On this target, a double-psi beta-barrel domain of an RlpA-like protein from the Parcubacteria group, one arginine stood out: a positive charge on a strand, within a largely nonpolar binding site. The starting binder, a small protein of three helices and two short strands, met it with a glutamate from its second helix, while its second strand paired with an edge strand of the target. Each design below altered the working design, meaning the best so far, and replaced it only if predicted to bind better. Structures and outcomes alike were computed, not measured: a prediction model judged each variant's interface, and the binding changes are its judgements.

Target sequence: MIRRGLVALTIIAIRTSDASKPMALGAKDIPSCQILGEAEVTYYGGDFHGRPMANGKVFDKEDPTIVASPILDMGRRVRITHVANRKSIEVVVQDRMPKDAPLNALDVSEAAARKLGIQTVGRARLFVEAY
Starting binder sequence: MTAEEFRAVMRRLAARALELRREYGPNSPEFIEYVQFVAETLARHAPRYGISAREFLEAFASLLGMEAVEIAPGDYILRPRPQ

Predicted structure:
């Protein structure tokens, strides 16, 4: 008869606050996080490559930091999380979408879409936080 | 997104976690890291939909046959339910 060994109990630690981030300088240098919820995220690329963005810079489809938004201010830092893939990226609002797009829609560069794992599917509903 | 739609997302992701547990085992990184990532992300977003982080974690843990226990403000563990 095979003896049963002890089975370790599964314990999964869940942190709902981000208290472990490295401190940069003083408390005022820590970015505040605004939870924006789930948004439809698409990407844009070659047809726009080399064109000016709303912030005056030139769109580079290979720059993974670029996101367009209908309403967020230029320069706003945004974290986009694909929960099912366990991928998360930080991007910066650099371009504008039409005002008639859903207000929470985001359009990322082709490079950002590759990092999120959404390039093949073309769009996904992802969770968004702004700093 | 409505609270009902958020709960549907929660249920779908819990179902995926159960598939990973069945395939890789309850102590596998495939299961543990998936659950940790999903729970931490959705708990931050749940209040936007009228669902407290604690309420979300209790519901998510229950779908996995586990319980959620707050061990410090904002810090939880998920563990097997007592017999």
């Amino acid at each position: 008869m095979i003896r049963r060994g002890l089975v370790a109990l599964t314990i999964i630690a869940i942190r709902t606050s981000d208290a472990s981030k490295p401190m940069a300088l003083g408390a005022k240098d820590i970015p505040s996080c605004q939870i924006l919820g789930e948004a439809e995220v698409t990407y844009y690329g070659g047809d726009f490559h080399g064109r000016p963005m709303a912030n005056g810079k030139v769109f580079d489809k290979e720059d993974p930091t670029i996101v367009a938004s209908p309403i967020l201010d230029m320069g706003r830092r945004v974290r986009i999380t694909h929960v099912a893939n366990r991928k998360s990226i930080e991007v910066v609002v650099q371009d504008r979408m039409p005002k008639d797009a859903p207000l929470n829609a985001l359009d990322v560069s082709e490079a950002a879409a590759r990092k999120l794992g959404i390039q093949t599917v073309g769009r996904a509903r992802l969770f968004v936080e702004a700093y | 997104m409505t609270a009902e739609e958020f709960r549907a997302v929660m249920r779908r992701l819990a179902a995926r976690a159960l598939e990973l547990r069945r395939e890789y085992g309850p102590n596998s990184p495939e299961f543990i890291e998936y659950v940790q990532f999903v729970a931490e992300t959705l708990a931050r977003h749940a209040p936007r939909y009228g669902i407290s982080a604690r309420e979300f974690l209790e519901a998510f843990a229950s779908l996995l046959g586990m319980e959620a226990v707050e061990i410090a403000p904002g810090d939880y563990i998920l563990r097997p339910r007592p017999q």

That arginine is the target's Arg86, and its partner was the binder's Glu33. The paired edge strand runs from the target's Ile12 to Arg15.

The first design carried Met1→Asn and Leu78→Phe. Met1, in the binder's leading loop, lay against the target's Glu38. Leu78, in strand 2, paired through its backbone with the target's Ile12 and covered Ile14. The double mutant was likely a much tighter binder than the starting design, and it became the working design. Phe78 kept both contacts, whereas Asn1 held none. The binder also shifted, bringing Phe6 onto the target's Cys33 and Leu36. A broad aromatic ring plausibly suits Ile14, but the pair was tested together, so neither mutation could be credited.

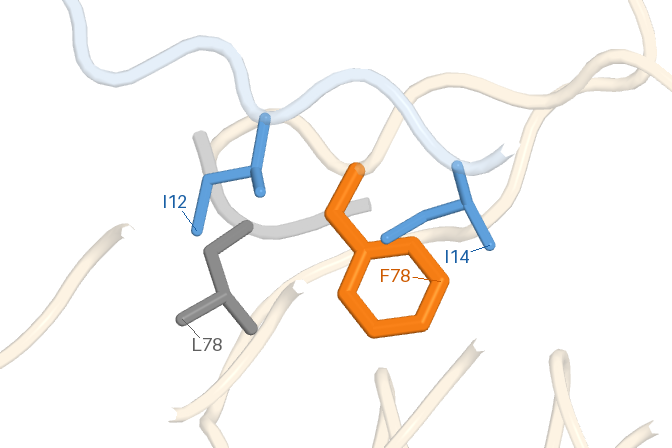
Leu78→Phe near the target's Ile12 and Ile14, with the old side chain in gray, the new one in orange and target residues in blue. The close-ups each come from a single predicted structure, whose polar contacts are dashed; the text follows the consensus of the predictions, so the two can differ.

The next design combined His45→Trp and Phe78→Glu. His45, in helix 2, touched the target's Leu36 and Tyr131 and hydrogen-bonded to Glu129; Phe78 sat over Ile14. Against the target, this interface was predicted to be far worse than the working design's, and the model could not place the variant reliably. One likely problem was glutamate's charge beside nonpolar Ile14, though tryptophan's share is unknown.

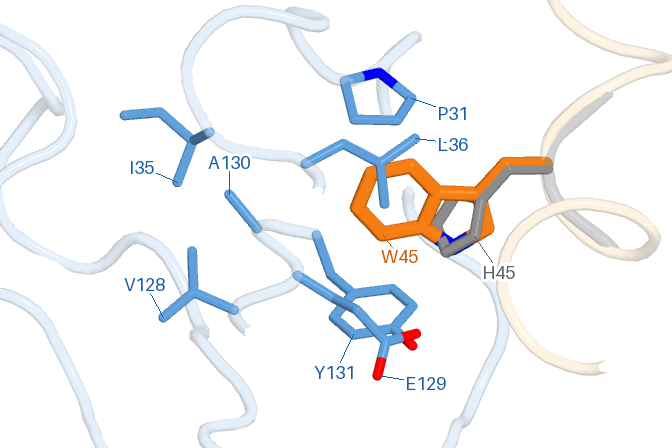
His45→Trp, laid onto the earlier design's pose, near the target's Leu36, Glu129 and Tyr131.

Glu40→Arg came alone. Glu40, in helix 2, lay along the target's Ile14 and Arg15, and its side chain hydrogen-bonded to the backbone of Arg15. Introducing arginine was predicted to lower binding to the target greatly. Arg40 still met Arg15 but lost Ile14 and the hydrogen bond, and contacts with the target's Thr10 fell away elsewhere. The likely reason is repulsion between two positive charges.

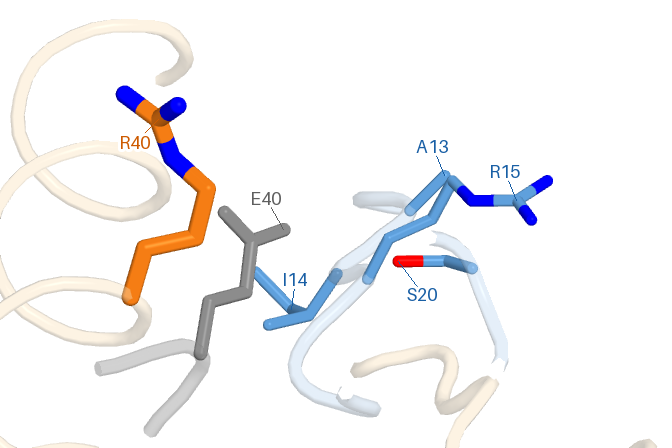
Glu40→Arg near the target's Ile14 and Arg15.

Then came Leu13→Arg with Tyr76→His. Leu13, in helix 1, rested on the target's Gly37 and Phe127; Tyr76, in strand 2, paired backbone to backbone with Ile14. Together the mutations were predicted to destabilize the complex severely, with no dependable placement of the binder. A charged arginine probably fits poorly against Phe127, but the histidine may have contributed.

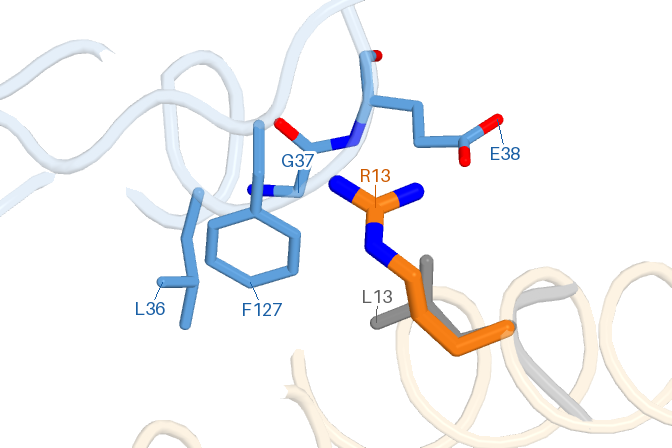
Leu13→Arg, laid onto the earlier design's pose, near the target's Gly37 and Phe127.

Another design paired Phe37→Tyr with Pro80→Leu. Phe37, in helix 2, filled a patch formed by the target's Thr81, Val83 and Phe127; Pro80, in strand 2, touched Leu9. This binder was likely far looser than the working design. Tyr37 kept its whole patch and even gained a hydrogen bond to Thr81, while Leu80 exchanged Leu9 for a light touch on Thr10. Nearby, Leu42 lost Phe127. The local contacts do not explain so large a drop, a reminder that an added hydrogen bond need not mean better predicted binding.

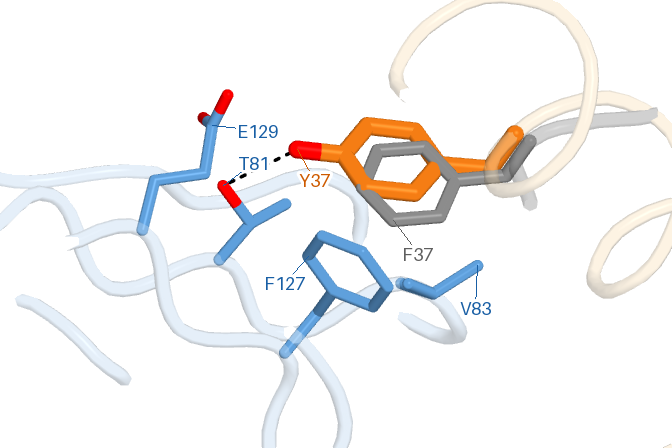
Phe37→Tyr near the target's Thr81, Val83 and Phe127.

Glu40→Arg returned alongside Thr41→Ile. Glu40 held the same contacts as before, and its neighbor Thr41 lay against the target's Phe127 and Glu129. The predicted interface was again far worse than the working design's. Ile41 kept both of its contacts, but Arg40 only grazed Ile14 and Arg15. Charge repulsion at Arg15 remains the simplest inference, and the nonpolar isoleucine did not offset it.

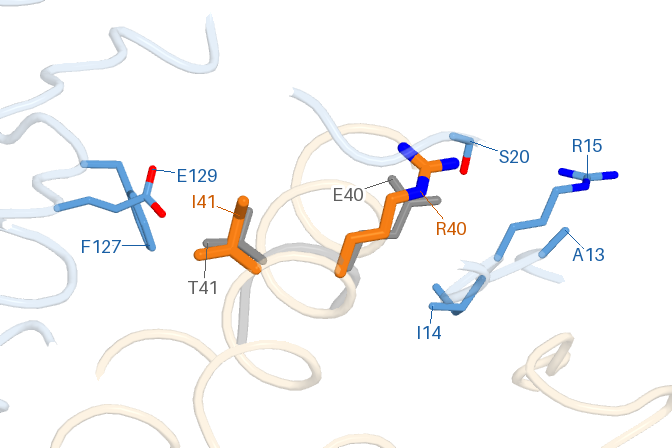
Glu40→Arg and Thr41→Ile near the target's Ile14, Arg15, Phe127 and Glu129.

Position 40 changed once more, in Glu40→Asn with Met66→Phe. Met66, in strand 1, covered the target's Thr10 and Ile12. Introducing the two mutations was predicted to lower binding to the target, though less drastically than the arginine designs. Asn40 kept the hydrogen bond to Arg15's backbone but lost the packing around it; Phe66 kept Ile12 and lost Thr10. Asparagine is shorter and uncharged, which may have weakened its hold near Arg15, but Phe66 could share the blame.

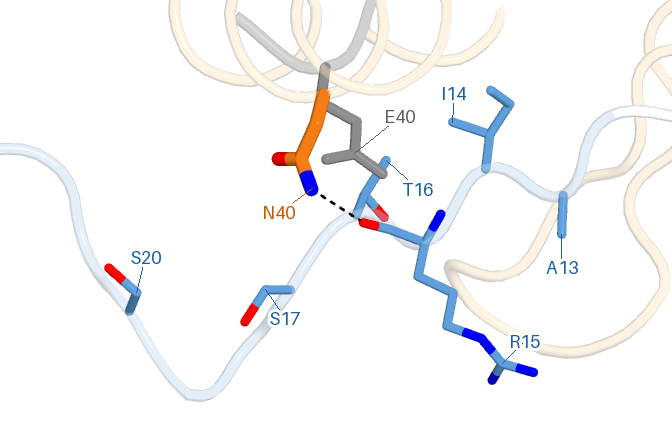
Glu40→Asn near the target's Ile14 and Arg15.

Met66→Tyr tested the strand 1 position by itself, where methionine spanned Thr10 and Ile12. It was predicted to destabilize the complex strongly. Tyr66 kept Ile12 but not Thr10, and the backbone hydrogen bond from the binder's Pro26 to Thr10 also disappeared. A bulkier, more polar side chain probably suited this spot less well than methionine.

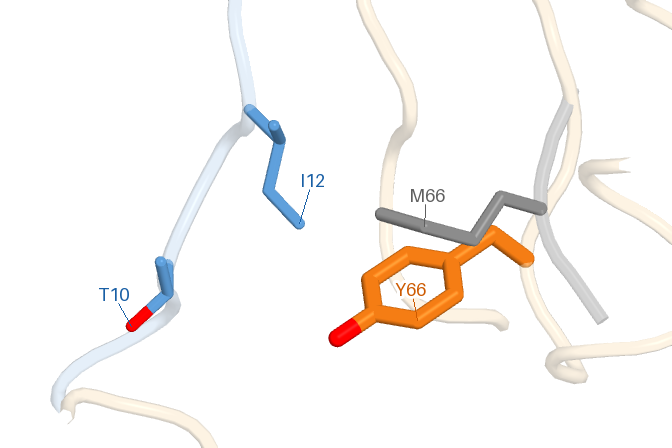
Met66→Tyr near the target's Thr10 and Ile12.

Val35→Leu and Ile77→Val made subtler changes. Val35, in helix 2, sat on the target's Ile12, and Ile77, in strand 2, on Ile11. The variant was nonetheless likely a far looser binder than the working design. Both new residues kept their contacts; the losses came elsewhere, with Leu42 leaving Phe127 and Met66 leaving Thr10 and Ile12. Small changes in side-chain size may have upset neighboring packing, but the contacts do not say which mutation mattered.

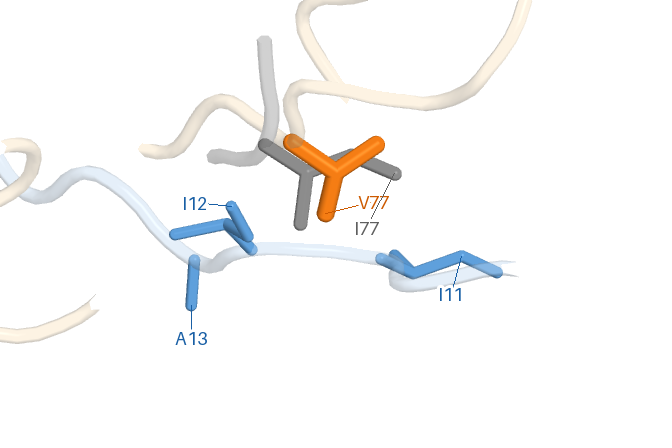
Ile77→Val near the target's Ile11 and Ile12.

His45→Asn revisited the histidine that touched Leu36 and Tyr131 and hydrogen-bonded to Glu129. The predicted interface was far worse than the working design's, and the binder's placement was uncertain. Asparagine can form hydrogen bonds, but it is smaller and lacks an aromatic ring, so it probably could not replace histidine's combined roles.

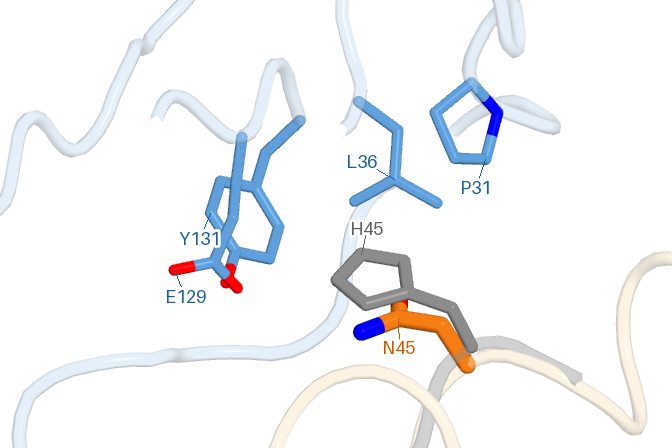
His45→Asn, laid onto the earlier design's pose, near the target's Leu36, Glu129 and Tyr131.

Phe37→Leu was joined by Arg44→Gly. Phe37 still filled the Thr81, Val83 and Phe127 patch; Arg44, in helix 2, formed a salt bridge with the target's Glu129 while lying near the like-charged Arg79 of the target. Introducing both was predicted to lower binding drastically, again without a trustworthy pose. Glycine removed the positive charge facing Glu129 and leucine removed an aromatic ring; either loss could have mattered.

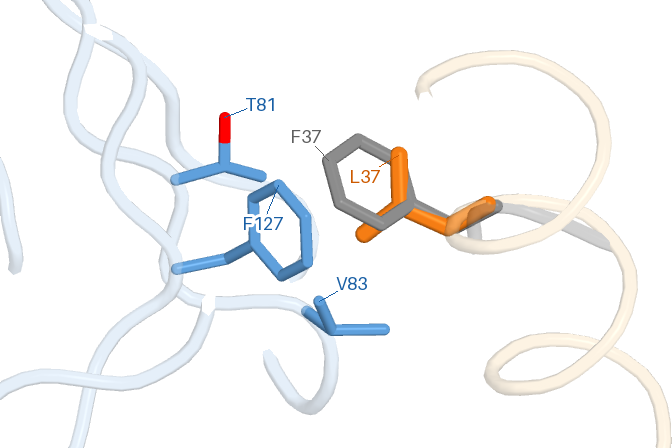
Phe37→Leu, laid onto the earlier design's pose, near the target's Thr81, Val83 and Phe127.

Leu42→Tyr altered a helix 2 leucine that lay against the target's Leu36 and Phe127. The mutation was predicted to destabilize the complex severely, and no reliable arrangement emerged. Tyrosine's extra bulk and polar hydroxyl probably fitted poorly where leucine had met two nonpolar residues.

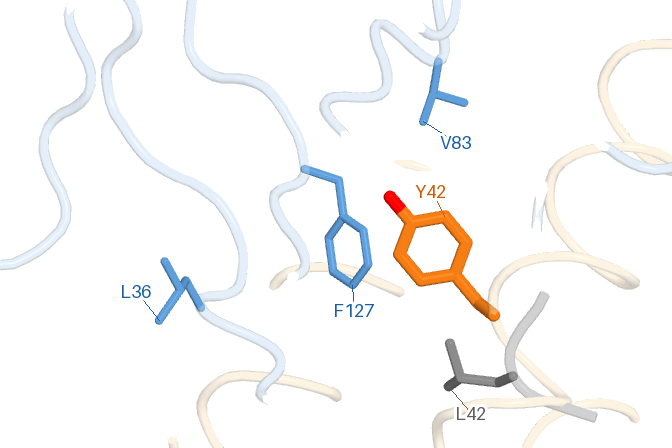
Leu42→Tyr near the target's Leu36 and Phe127.

Arg16→Ser and Arg79→Lys followed, both in the binder. Arg16, in helix 1, grazed the target's Glu38, and Arg79, in strand 2, grazed Thr10. The double mutant was likely a tighter binder than the working design, and took its place. Ser16 formed a hydrogen bond to Glu38, while Lys79 lightly touched Thr10 and Ile11. A small polar side chain beside an acidic residue is a plausible source of the gain, but this pairing alone could not prove it.

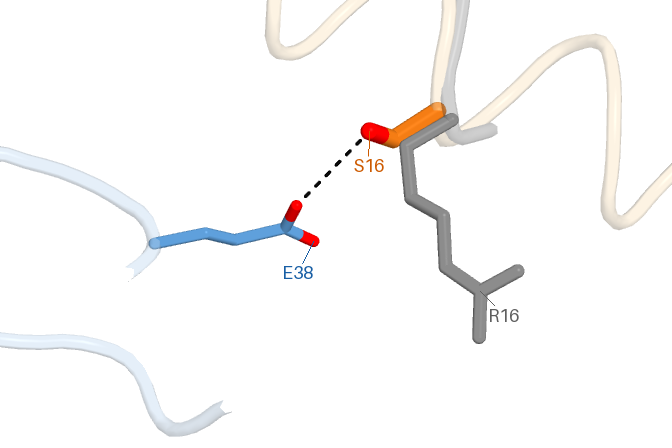
Arg16→Ser near the target's Glu38.

Arg44→Phe and His45→Ile changed neighbors in helix 2. In the new working design, Arg44 only grazed the target's Glu129, while His45 packed against Leu36 and hydrogen-bonded to Glu129. The predicted interface was far worse than the working design's, with no settled pose. Two nonpolar residues had replaced polar ones near the acidic Glu129, a likely though unseparated cause.

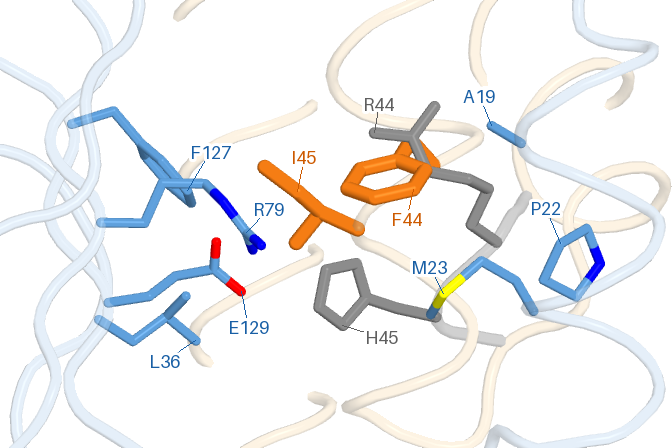
Arg44→Phe and His45→Ile near the target's Leu36, Arg79 and Glu129.

Lys79→Arg reversed one half of the earlier pair, at a lysine that grazed the target's Thr10 and Ile11. Introducing it was predicted to leave binding about the same, so lysine stayed. Arg79 made the same light contacts, and both side chains are positively charged. By inference, the earlier gain came mainly from Ser16.

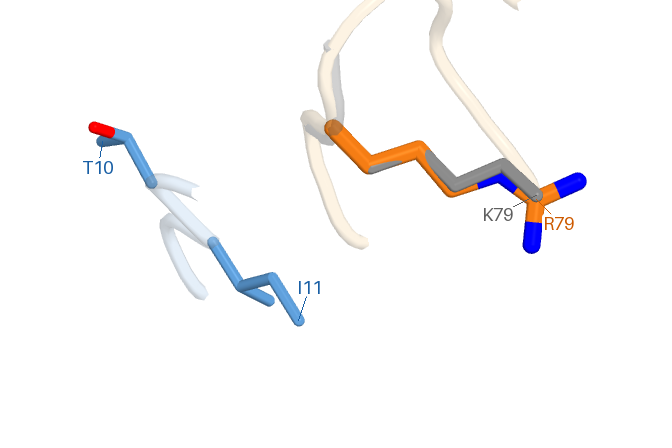
Lys79→Arg near the target's Thr10 and Ile11.

Phe31→Tyr and Tyr34→Ser altered two more helix 2 residues. Phe31 covered the target's Ile12, and Tyr34 hydrogen-bonded to Glu38. The pair was predicted to destabilize the complex severely, leaving no dependable pose. Serine is much smaller than tyrosine and may not have reached Glu38, but the change at Phe31 could also have counted.

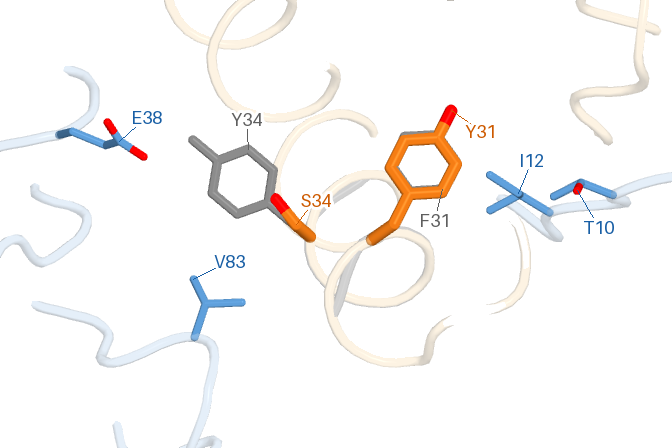
Phe31→Tyr and Tyr34→Ser, laid onto the earlier design's pose, near the target's Ile12 and Glu38.

Asn1→Met restored the starting residue at a loop position where asparagine had made no lasting contact. The variant was likely a tighter binder than the working design, and replaced it. Met1 lightly touched the target's Ser32, Cys33 and Leu36; elsewhere, Arg48 and Tyr49 gained Ser32, and His45 regained Tyr131. Methionine's nonpolar side chain probably suits Leu36 better. The result also suggests that Asn1 was not what helped the first design, although the surroundings had since changed.

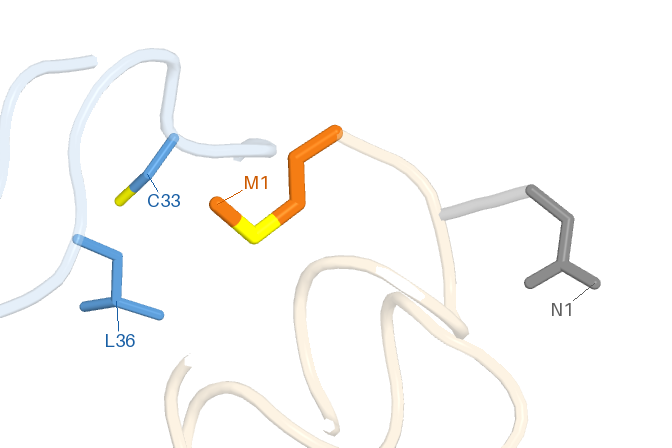
Asn1→Met near the target's Cys33 and Leu36, with the old binder laid onto the new pose.

Tyr34→Phe removed a single hydroxyl from the residue that hydrogen-bonded to the target's Glu38 and packed against Val83. The predicted interface was far worse than the working design's. Phe34 only grazed Val83, the hydrogen bond was gone, and the recent contacts with Ser32 and Tyr131 vanished too. Losing the polar partner for Glu38 is the likeliest cause.

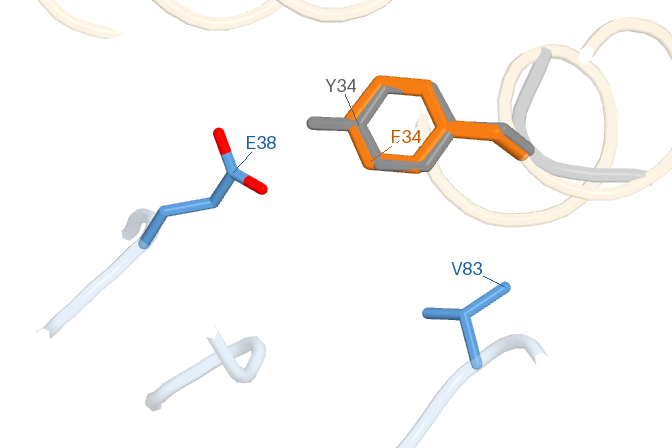
Tyr34→Phe near the target's Glu38 and Val83.

Leu20→Tyr and Glu58→Arg lay in helices 1 and 3, and neither original residue held a lasting contact with the target. Introducing them was predicted to leave binding about the same, so the working design stood. The new residues made no lasting contact either, which probably explains the small effect.

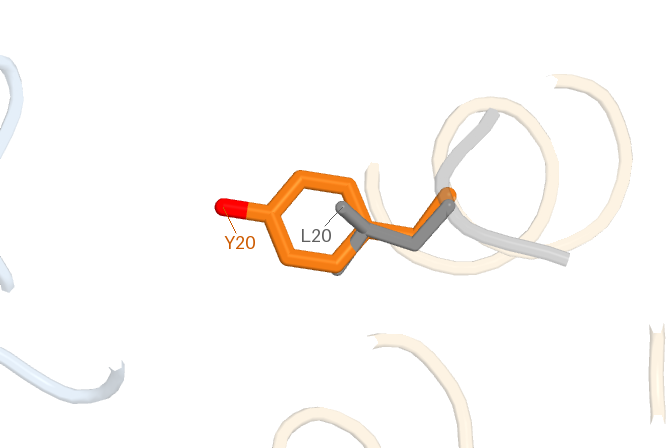
Leu20→Tyr, at a position with no target residue close enough to draw.

The best design overall was therefore the one that restored Met1. It differed from the start by Leu78→Phe, Arg16→Ser and Arg79→Lys, and was predicted to bind far better.

Final binder sequence: MTAEEFRAVMRRLAASALELRREYGPNSPEFIEYVQFVAETLARHAPRYGISAREFLEAFASLLGMEAVEIAPGDYIFKPRPQ

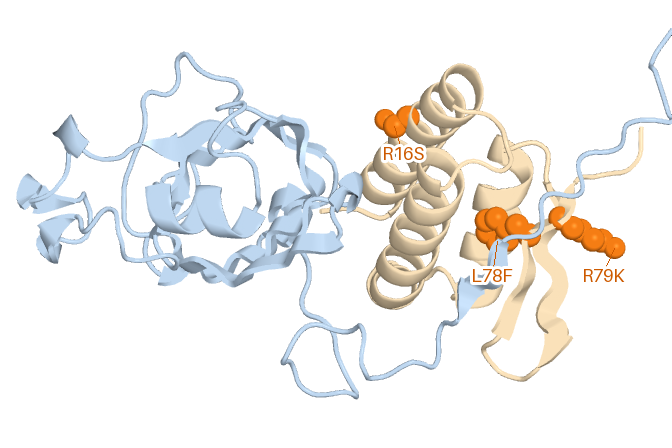
The whole final complex, with the target in pale blue, the binder in pale orange and the side chains that differ from the start as orange spheres.

Taken together, the predictions favored a binder that pairs its second strand with the target's edge strand and covers the nonpolar residues there. Phe78 suited Ile14, probably accounting for much of the first gain, and methionine at 66 outdid tyrosine near Thr10 and Ile12. Around Phe127, the predictions favored keeping Leu42 and, less certainly because their changes came in pairs, Leu13 and Phe37.

Polar needs were specific. Glu40 was favored beside Arg15, where arginine fared badly twice. Tyr34 needed its hydroxyl near Glu38, and Ser16 probably helped at the same residue. His45 was favored where Leu36, Tyr131 and Glu129 meet; the case for Arg44 near Glu129 is weaker, since it never changed alone. At the edge, Met1 was preferred to asparagine, while position 79 accepted either lysine or arginine. The predictions advised against placing positive charge beside Arg15, changing His45, or trimming Tyr34, and they promised little from mutations at positions that do not reach the target.